Engineer: The target is a DNA-binding transcriptional regulator of the ArsR family, from the Rhizobium/Agrobacterium group.

Target sequence: MNMLVRDMVPQQSTPMDEVDLEQIAMLFSTLANSARLAIFCRIIEREWSVNDLADEVGLRQSALSQHLRKLRDAKVVKTRRERQIVYYRCADATVLRLLSQVGLIGSEQLITELPSI

Starting minibinder: SRLFSDFSDFLEARGFSDAFMELHLELQELFAIYLEENDVEYDYNSREAIDAAYDAFFEFALGNPEFKAALLELLDESGLREPFDEFMRERQ

Folding the sequences together gives this model.
């Protein structure tokens, strides 16, 4: 993570040299959608089956499946299979921090023990 | 028929569980399109009904040219086409 603050500006671009810019761009592209932000707010709290998640966020299953594919491509979700049921969970630290910064989740959801569930 | 469920069991017995997980994830969009285009409803709180819905979907897809093409492409992408062909031969 780049530790730049207003009073501290690195003279070198070393953090940027070690960062996969395409992966970061994909992350921002993934977050740049209101439906996907709503999905993130749910799957951060706990795992959700695809059916329950579709109902919760008010999406058709086909639309939800397209969004979930984008989340998988961005590598910000974990999946679990129980027979024909697939569950989704997000514990990606960058997603959590970004959502907190824009006020979509509270600071209490940043507690690191949550990613272990 | 338990076509999808039996294929799942076949793959697990042969060590293809990870590849099957990838296939299952990619199938979800095609499955959802099938449900919507055919007005299929099922009790998604019942594991038996979920299994039956996926089994019915698989049989429909194999009998529908557009869905079959999409299914075979997903099998190819997951590295499961040859195991699938073997599975189908063993069923008859």
């Amino acid at each position: 993570m780049n530790m730049l603050v207003r009073d501290m500006v690195p003279q070198q671009s070393t953090p940027m040299d070690e960062v996969d810019l395409e992966q970061i761009a994909m992350l921002f592209s993934t977050l740049a959608n209101s439906a996907r932000l709503a999905i993130f707010c749910r799957i951060i709290e706990r795992e959700w089956s695809v059916n329950d998640l579709a109902d919760e966020v008010g999406l058709r299953q086909s639309a939800l499946s397209q969004h979930l594919r984008k989340l998988r491509d961005a590598k910000v979700v974990k999946t679990r299979r129980e027979r024909q049921i697939v569950y989704y969970r997000c514990a990606d630290a960058t997603v959590l921090r970004l959502l907190s910064q824009v006020g979509l989740i509270g600071s209490e959801q940043l507690i690191t023990e949550l990613p272990s569930i | 028929s338990r076509l999808f469920s039996d294929f799942s069991d076949f793959l697990e017995a042969r060590g293809f569980s990870d590849a099957f997980m990838e296939l299952h994830l990619e199938l979800q969009e095609l499955f959802a399109i099938y449900l919507e285009e055919n007005d299929v409803e099922y009790d998604y709180n019942s594991r038996e009904a979920i299994d039956a819905a996926y089994d019915a979907f698989f049989e429909f897809a194999l009998g529908n040219p557009e869905f079959k093409a999409a299914l075979l492409e997903l099998l190819d992408e997951s590295g499961l086409r040859e195991p699938f062909d073997e599975f189908m031969r063993e069923r008859q």

Analyst: All the structures and binding effects we discuss are computed predictions, not measurements.

Engineer: Is the variant with M to R at position 21 and A to S at position 32 a weaker or stronger partner for the target?

Analyst: Far weaker, by prediction. In the parent's helix 2, M21 rests against target T79, R80 and R81, and A32 against target Q61 and S62. The variant cannot be placed reliably. Arginine may be repelled by the target's arginines, but neither mutation is tested alone.

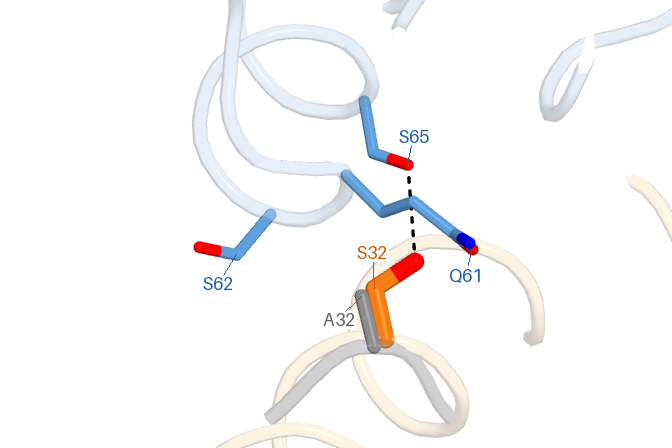
A to S at binder position 32 near target Q61, S62 and S65, with the old side chain gray, the new one orange and target residues blue. Throughout, dashed lines are the polar contacts of just the one model drawn; a bond that most other predictions lack is treated as absent in the text.

Engineer: Is the variant with E to R at position 36 worse at binding than the parent?

Analyst: Yes, it's predicted to be far worse. Binder E36, in helix 2, forms a salt bridge with target R60 and hydrogen bonds to target S62, including its backbone. Arginine keeps only a bond to S62, and probably turns attraction to R60 into repulsion.

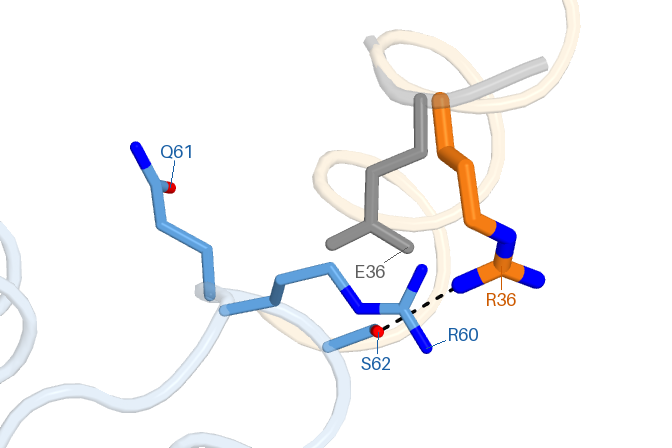
E to R at binder position 36, with target R60, Q61 and S62.

Engineer: How does binding shift, if at all, with L to M at position 25 and Q to F at position 28?

Analyst: Predicted binding shifts sharply downward. Both sit in helix 2. Methionine keeps leucine's contacts with target R72 and T79 but loses V86. Phenylalanine presses against target V50 and Q61, where glutamine only grazed the surface. Binder M21, E29 and Y42 lose contacts too, so the pair may unsettle the fit.

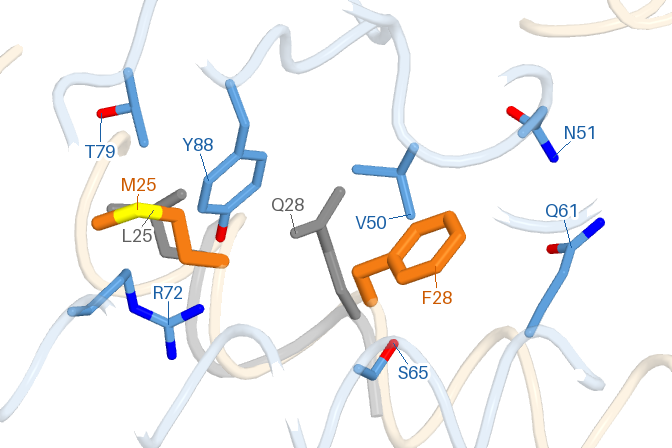
L to M at binder position 25 and Q to F at position 28, with target residues including V50, Q61, R72 and T79.

Engineer: Does A to L at position 32 make a weaker or stronger partner?

Analyst: Weaker, the predictions suggest. Leucine still touches target Q61 but loses S62, and binder H24, L25 and E29 each give up an interaction. Its branched shape may change how helix 2 sits.

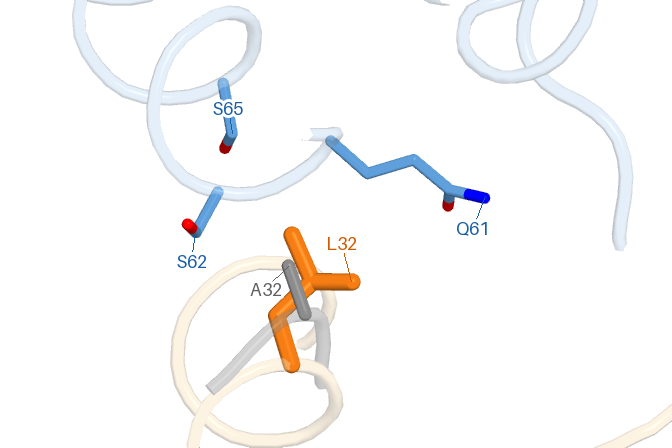
A to L at binder position 32, with target Q61, S62 and S65.

Engineer: Is A to F at position 32 worse for binding than the parent's alanine?

Analyst: No, they're predicted to be comparable, and alanine stays. The ring keeps target Q61 and S62 and also reaches V50 and S65, while binder Y42 and Y44 lose interactions with target N51 and D55, respectively. Gains and losses may cancel, so size alone doesn't explain the leucine result.

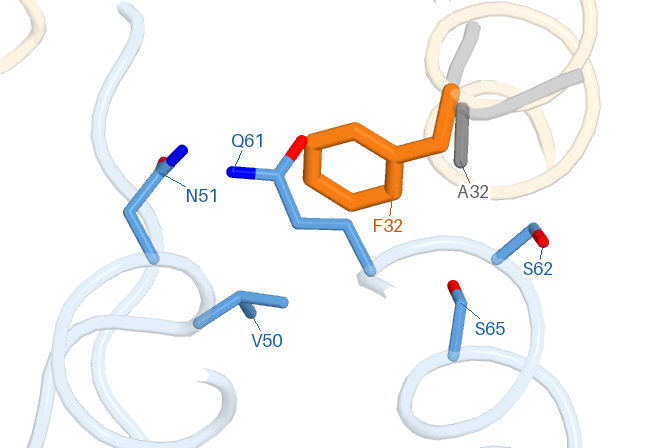
A to F at binder position 32, with target V50, N51, Q61, S62 and S65.

Engineer: Can you tell me how binding shifts with I to L at position 50 and D to W at position 51?

Analyst: It shifts far downward in the prediction. In helix 3, leucine keeps isoleucine's contact with target I85 but loses Q84. Tryptophan lies against target R83 and Q84, giving up aspartate's salt bridge to R83. That lost charge pairing is a plausible cause, though either mutation could contribute.

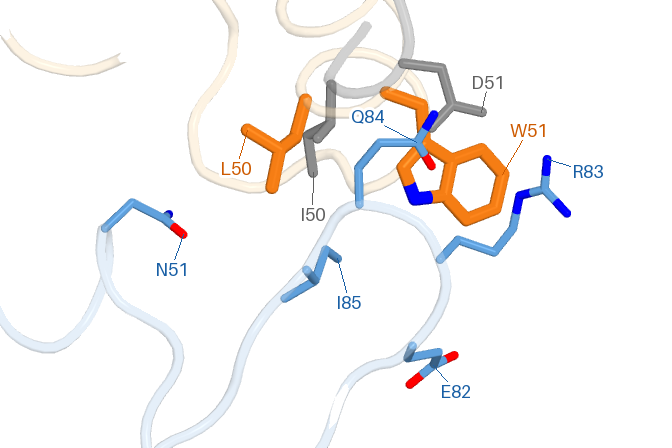
I to L at binder position 50 and D to W at position 51, with target N51, E82, R83, Q84 and I85.

Engineer: Is the variant with L to P at position 25 and I to D at position 50 a weaker or stronger partner?

Analyst: Much weaker, as modelled, with no dependable bound arrangement. The parent's L25 nestles against target R72, T79 and V86, and its I50 against target Q84 and I85. Proline tends to break helices, and aspartate is costly to bury, so either could be responsible.

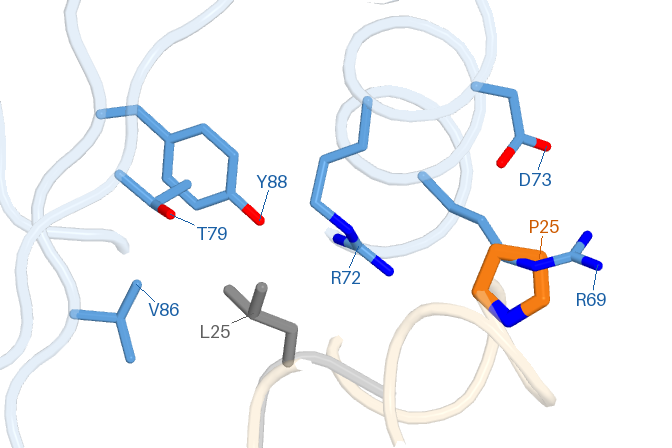
L to P at binder position 25, laid onto the parent's pose, with target residues including R72, T79 and V86.

Engineer: Is the variant with Q to H at position 28 and F to M at position 58 worse at binding than the parent?

Analyst: No, their computed binding is similar, and neither mutation is kept. Histidine turns glutamine's glancing contacts into packing with target V50 and a hydrogen bond to S65. Binder position 58, in helix 3, has no lasting target contact either way. The added contacts bring no evident net gain.

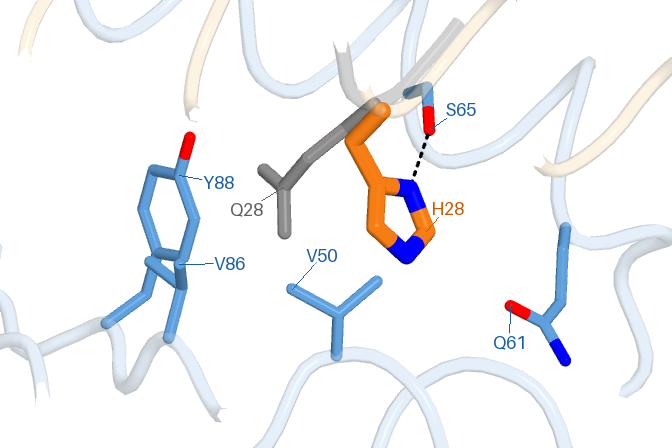
Q to H at binder position 28, with target residues including V50, S65 and V86.

Engineer: How does binding shift, if at all, with D to T at position 51?

Analyst: Steeply downward, by prediction. Threonine touches and hydrogen bonds to target Q84, but the salt bridge to R83 is gone, and binder Y44 trades target D55 for Q61. As with tryptophan here, the result suggests that contact with Q84 can't replace the charge pair.

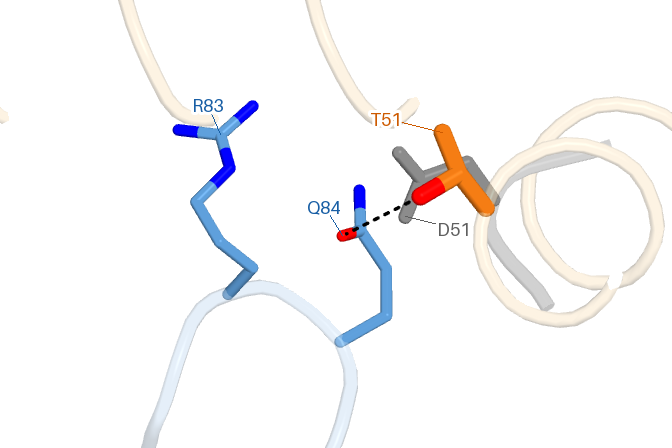
D to T at binder position 51, with target R83 and Q84.

Engineer: Do E to D at position 36 and R to V at position 47 make a weaker or stronger partner?

Analyst: Weaker, it appears from the prediction. Aspartate keeps the salt bridge to target R60 and a bond to S62, but loses the R60 packing and the S62 backbone bond. In helix 3, valine gives up arginine's packing and salt bridge with target E82. Either loss could matter.

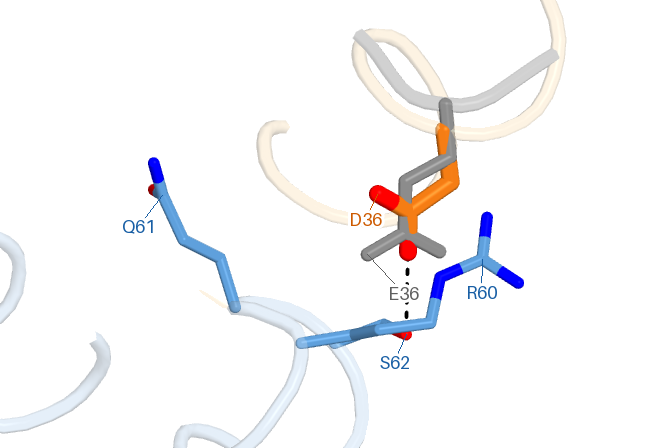
E to D at binder position 36, with target R60, Q61 and S62.

Engineer: Is the variant with L to A at position 35 worse at binding than the parent?

Analyst: Yes, it's expected to be worse. This helix 2 leucine only brushes target Q61, and alanine makes no consistent contact. So small a change at the interface doesn't explain the drop.

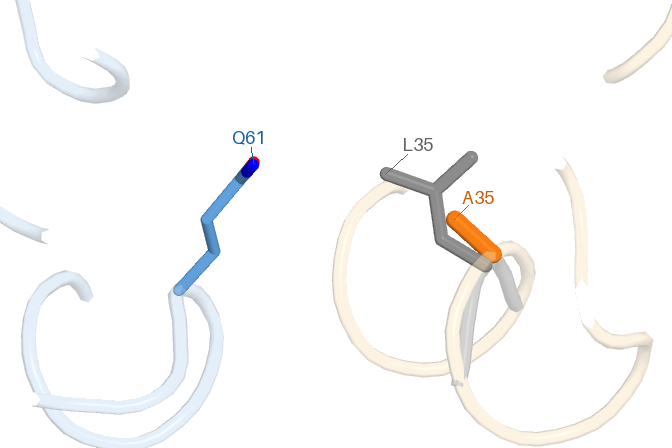
L to A at binder position 35, with target Q61.

Engineer: What shift in binding, if any, comes with E to D at position 26 and E to G at position 36?

Analyst: A large downward one is predicted. At position 26 in helix 2, the shorter acid keeps its salt bridge with target R72 but loses R69. Glycine gives up all of glutamate's hold on target R60 and S62. Both remove charge pairs, and their effects can't be separated.

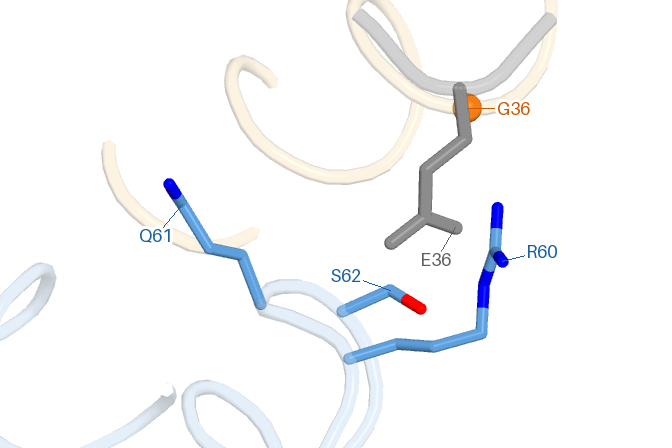
E to G at binder position 36, with target R60, Q61 and S62.

Engineer: Is the variant with E to S at position 36 and Y to W at position 42 a weaker or stronger partner?

Analyst: Far weaker, as computed. Serine, short and uncharged, doesn't engage target R60 or S62. In the binder's loop, tryptophan touches target N51 without tyrosine's hydrogen bond, and binder Y44 loses its bond to target D55. This fits a need for glutamate at position 36, though the loop may share the blame.

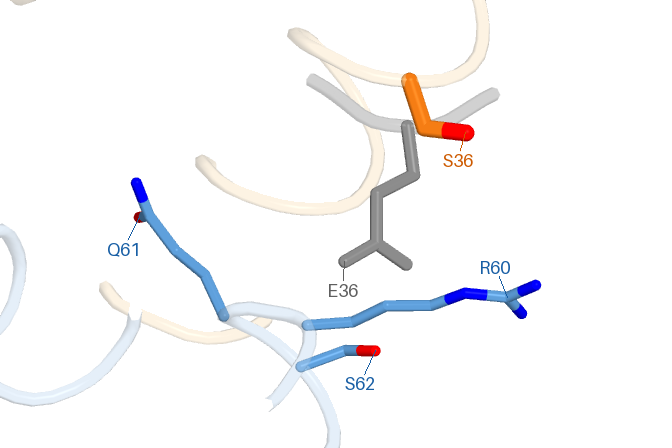
E to S at binder position 36, with target R60, Q61 and S62.

Engineer: Is the variant with M to H at position 21 and Y to W at position 54 worse at binding than the parent?

Analyst: No, it's predicted to be better, and it becomes the parent. Histidine keeps methionine's packing with target T79 and R80 and adds a hydrogen bond to T79. It loses contact with target R81, to which binder H24 also stops hydrogen bonding. In helix 3, tryptophan lies against target Q84 as tyrosine did. The new bond or the broader ring may help, but neither is isolated.

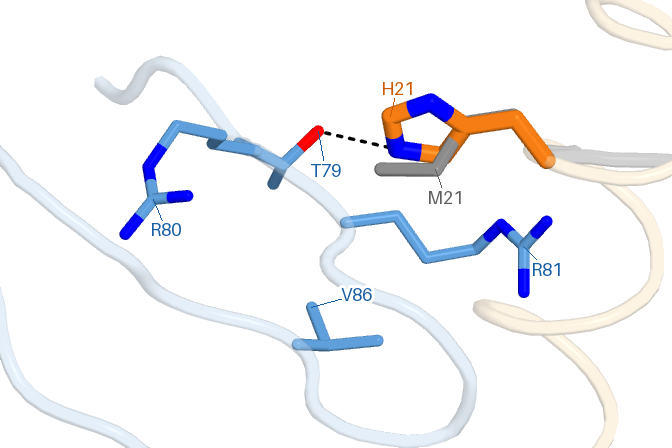
M to H at binder position 21, with target T79, R80, R81 and V86.

Engineer: How does binding shift, if at all, with L to I at position 35?

Analyst: Predicted binding hardly shifts, so leucine stays. The faint touch on target Q61 disappears, binder E36 gains packing with target S62, and binder E29 loses a salt bridge that this parent makes to target R69. Given the alanine result, hydrophobic bulk here may support the binder itself.

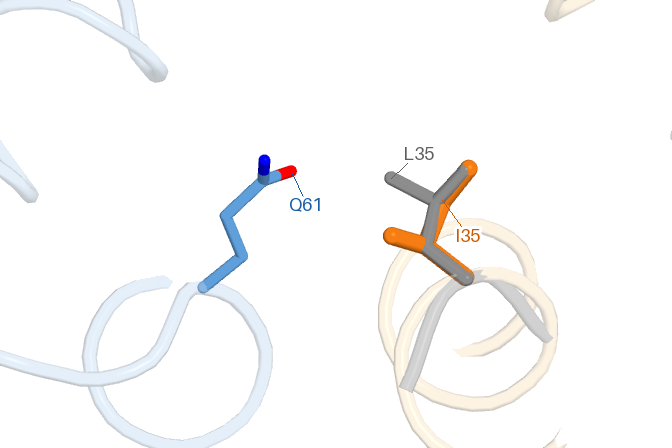
L to I at binder position 35, with target Q61.

Engineer: Does A to G at position 32 make a weaker or stronger partner?

Analyst: Stronger, the predictions suggest, and the mutation joins the parent. Glycine only skims target Q61 and S62, but binder Q28 now hydrogen bonds to Q61 and binder F31 settles against it. Removing the methyl group may let these neighbors engage. The gain comes even though binder E29 and E36 lose their salt bridges to target R69 and R60.

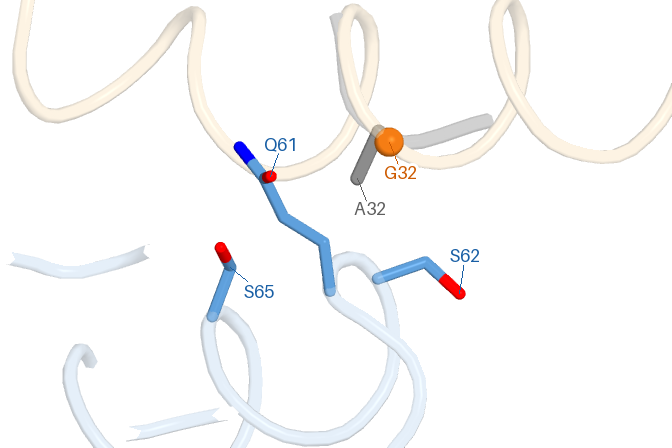
A to G at binder position 32, with target Q61, S62 and S65.

Engineer: Is the variant with E to D at position 29 worse at binding than the parent?

Analyst: Yes, worse as modelled. This helix 2 glutamate touches and hydrogen bonds to target Q66, whereas aspartate bonds to target S65 and pairs with R69. Binder Q28 and F31 lose target Q61, and binder E36 loses its packing with target R60. The shorter acid may pull the helix out of position.

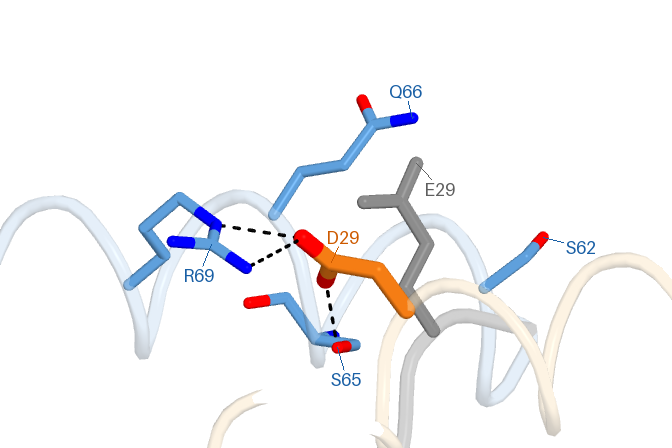
E to D at binder position 29, with target S62, S65, Q66 and R69.

Engineer: Can you tell me how binding shifts, if at all, with E to D at position 12?

Analyst: It doesn't shift appreciably in the prediction, and glutamate stays. Either acid forms a salt bridge from helix 1 to target R81, so length seems unimportant here.

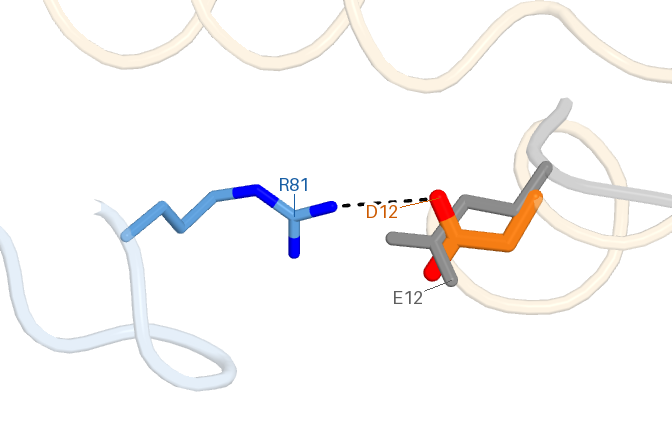
E to D at binder position 12, with target R81.

Engineer: Which design comes out best overall?

Analyst: The one with M to H at position 21, A to G at position 32 and Y to W at position 54. It is predicted to bind far better than the start, with a confidently modelled interface.

Final sequence: SRLFSDFSDFLEARGFSDAFHELHLELQELFGIYLEENDVEYDYNSREAIDAAWDAFFEFALGNPEFKAALLELLDESGLREPFDEFMRERQ

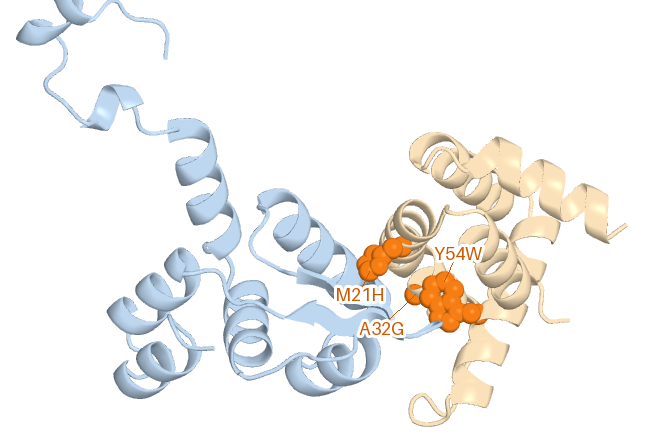
The whole final complex, with the target pale blue, the binder pale orange and side chains that differ from the start as orange spheres.

Engineer: What does this target want from a binder?

Analyst: The predictions favor acids facing its arginines. The clearest cases are binder D51, paired with target R83, and binder E36, long enough to lie against target R60 and bond to the backbone of Q61 and S62. Binder position 29 also prefers glutamate, which reaches target Q66.

Paired mutations give less certain support for binder E26 facing target R69 and R72, binder R47 facing target E82, hydrophobic side chains at binder positions 25 and 50, and binder Y42 bonding to target N51. Binder H21 and W54 are favored together. Glycine does best among the residues tried at position 32, and position 35 suits leucine or isoleucine over alanine.

The predictions argue against removing or reversing the key negative charges, shortening the glutamate at position 29, placing leucine at 32 and, probably, putting proline in helix 2. They also caution against judging a side chain by its own new contacts, since its neighbors may lose theirs.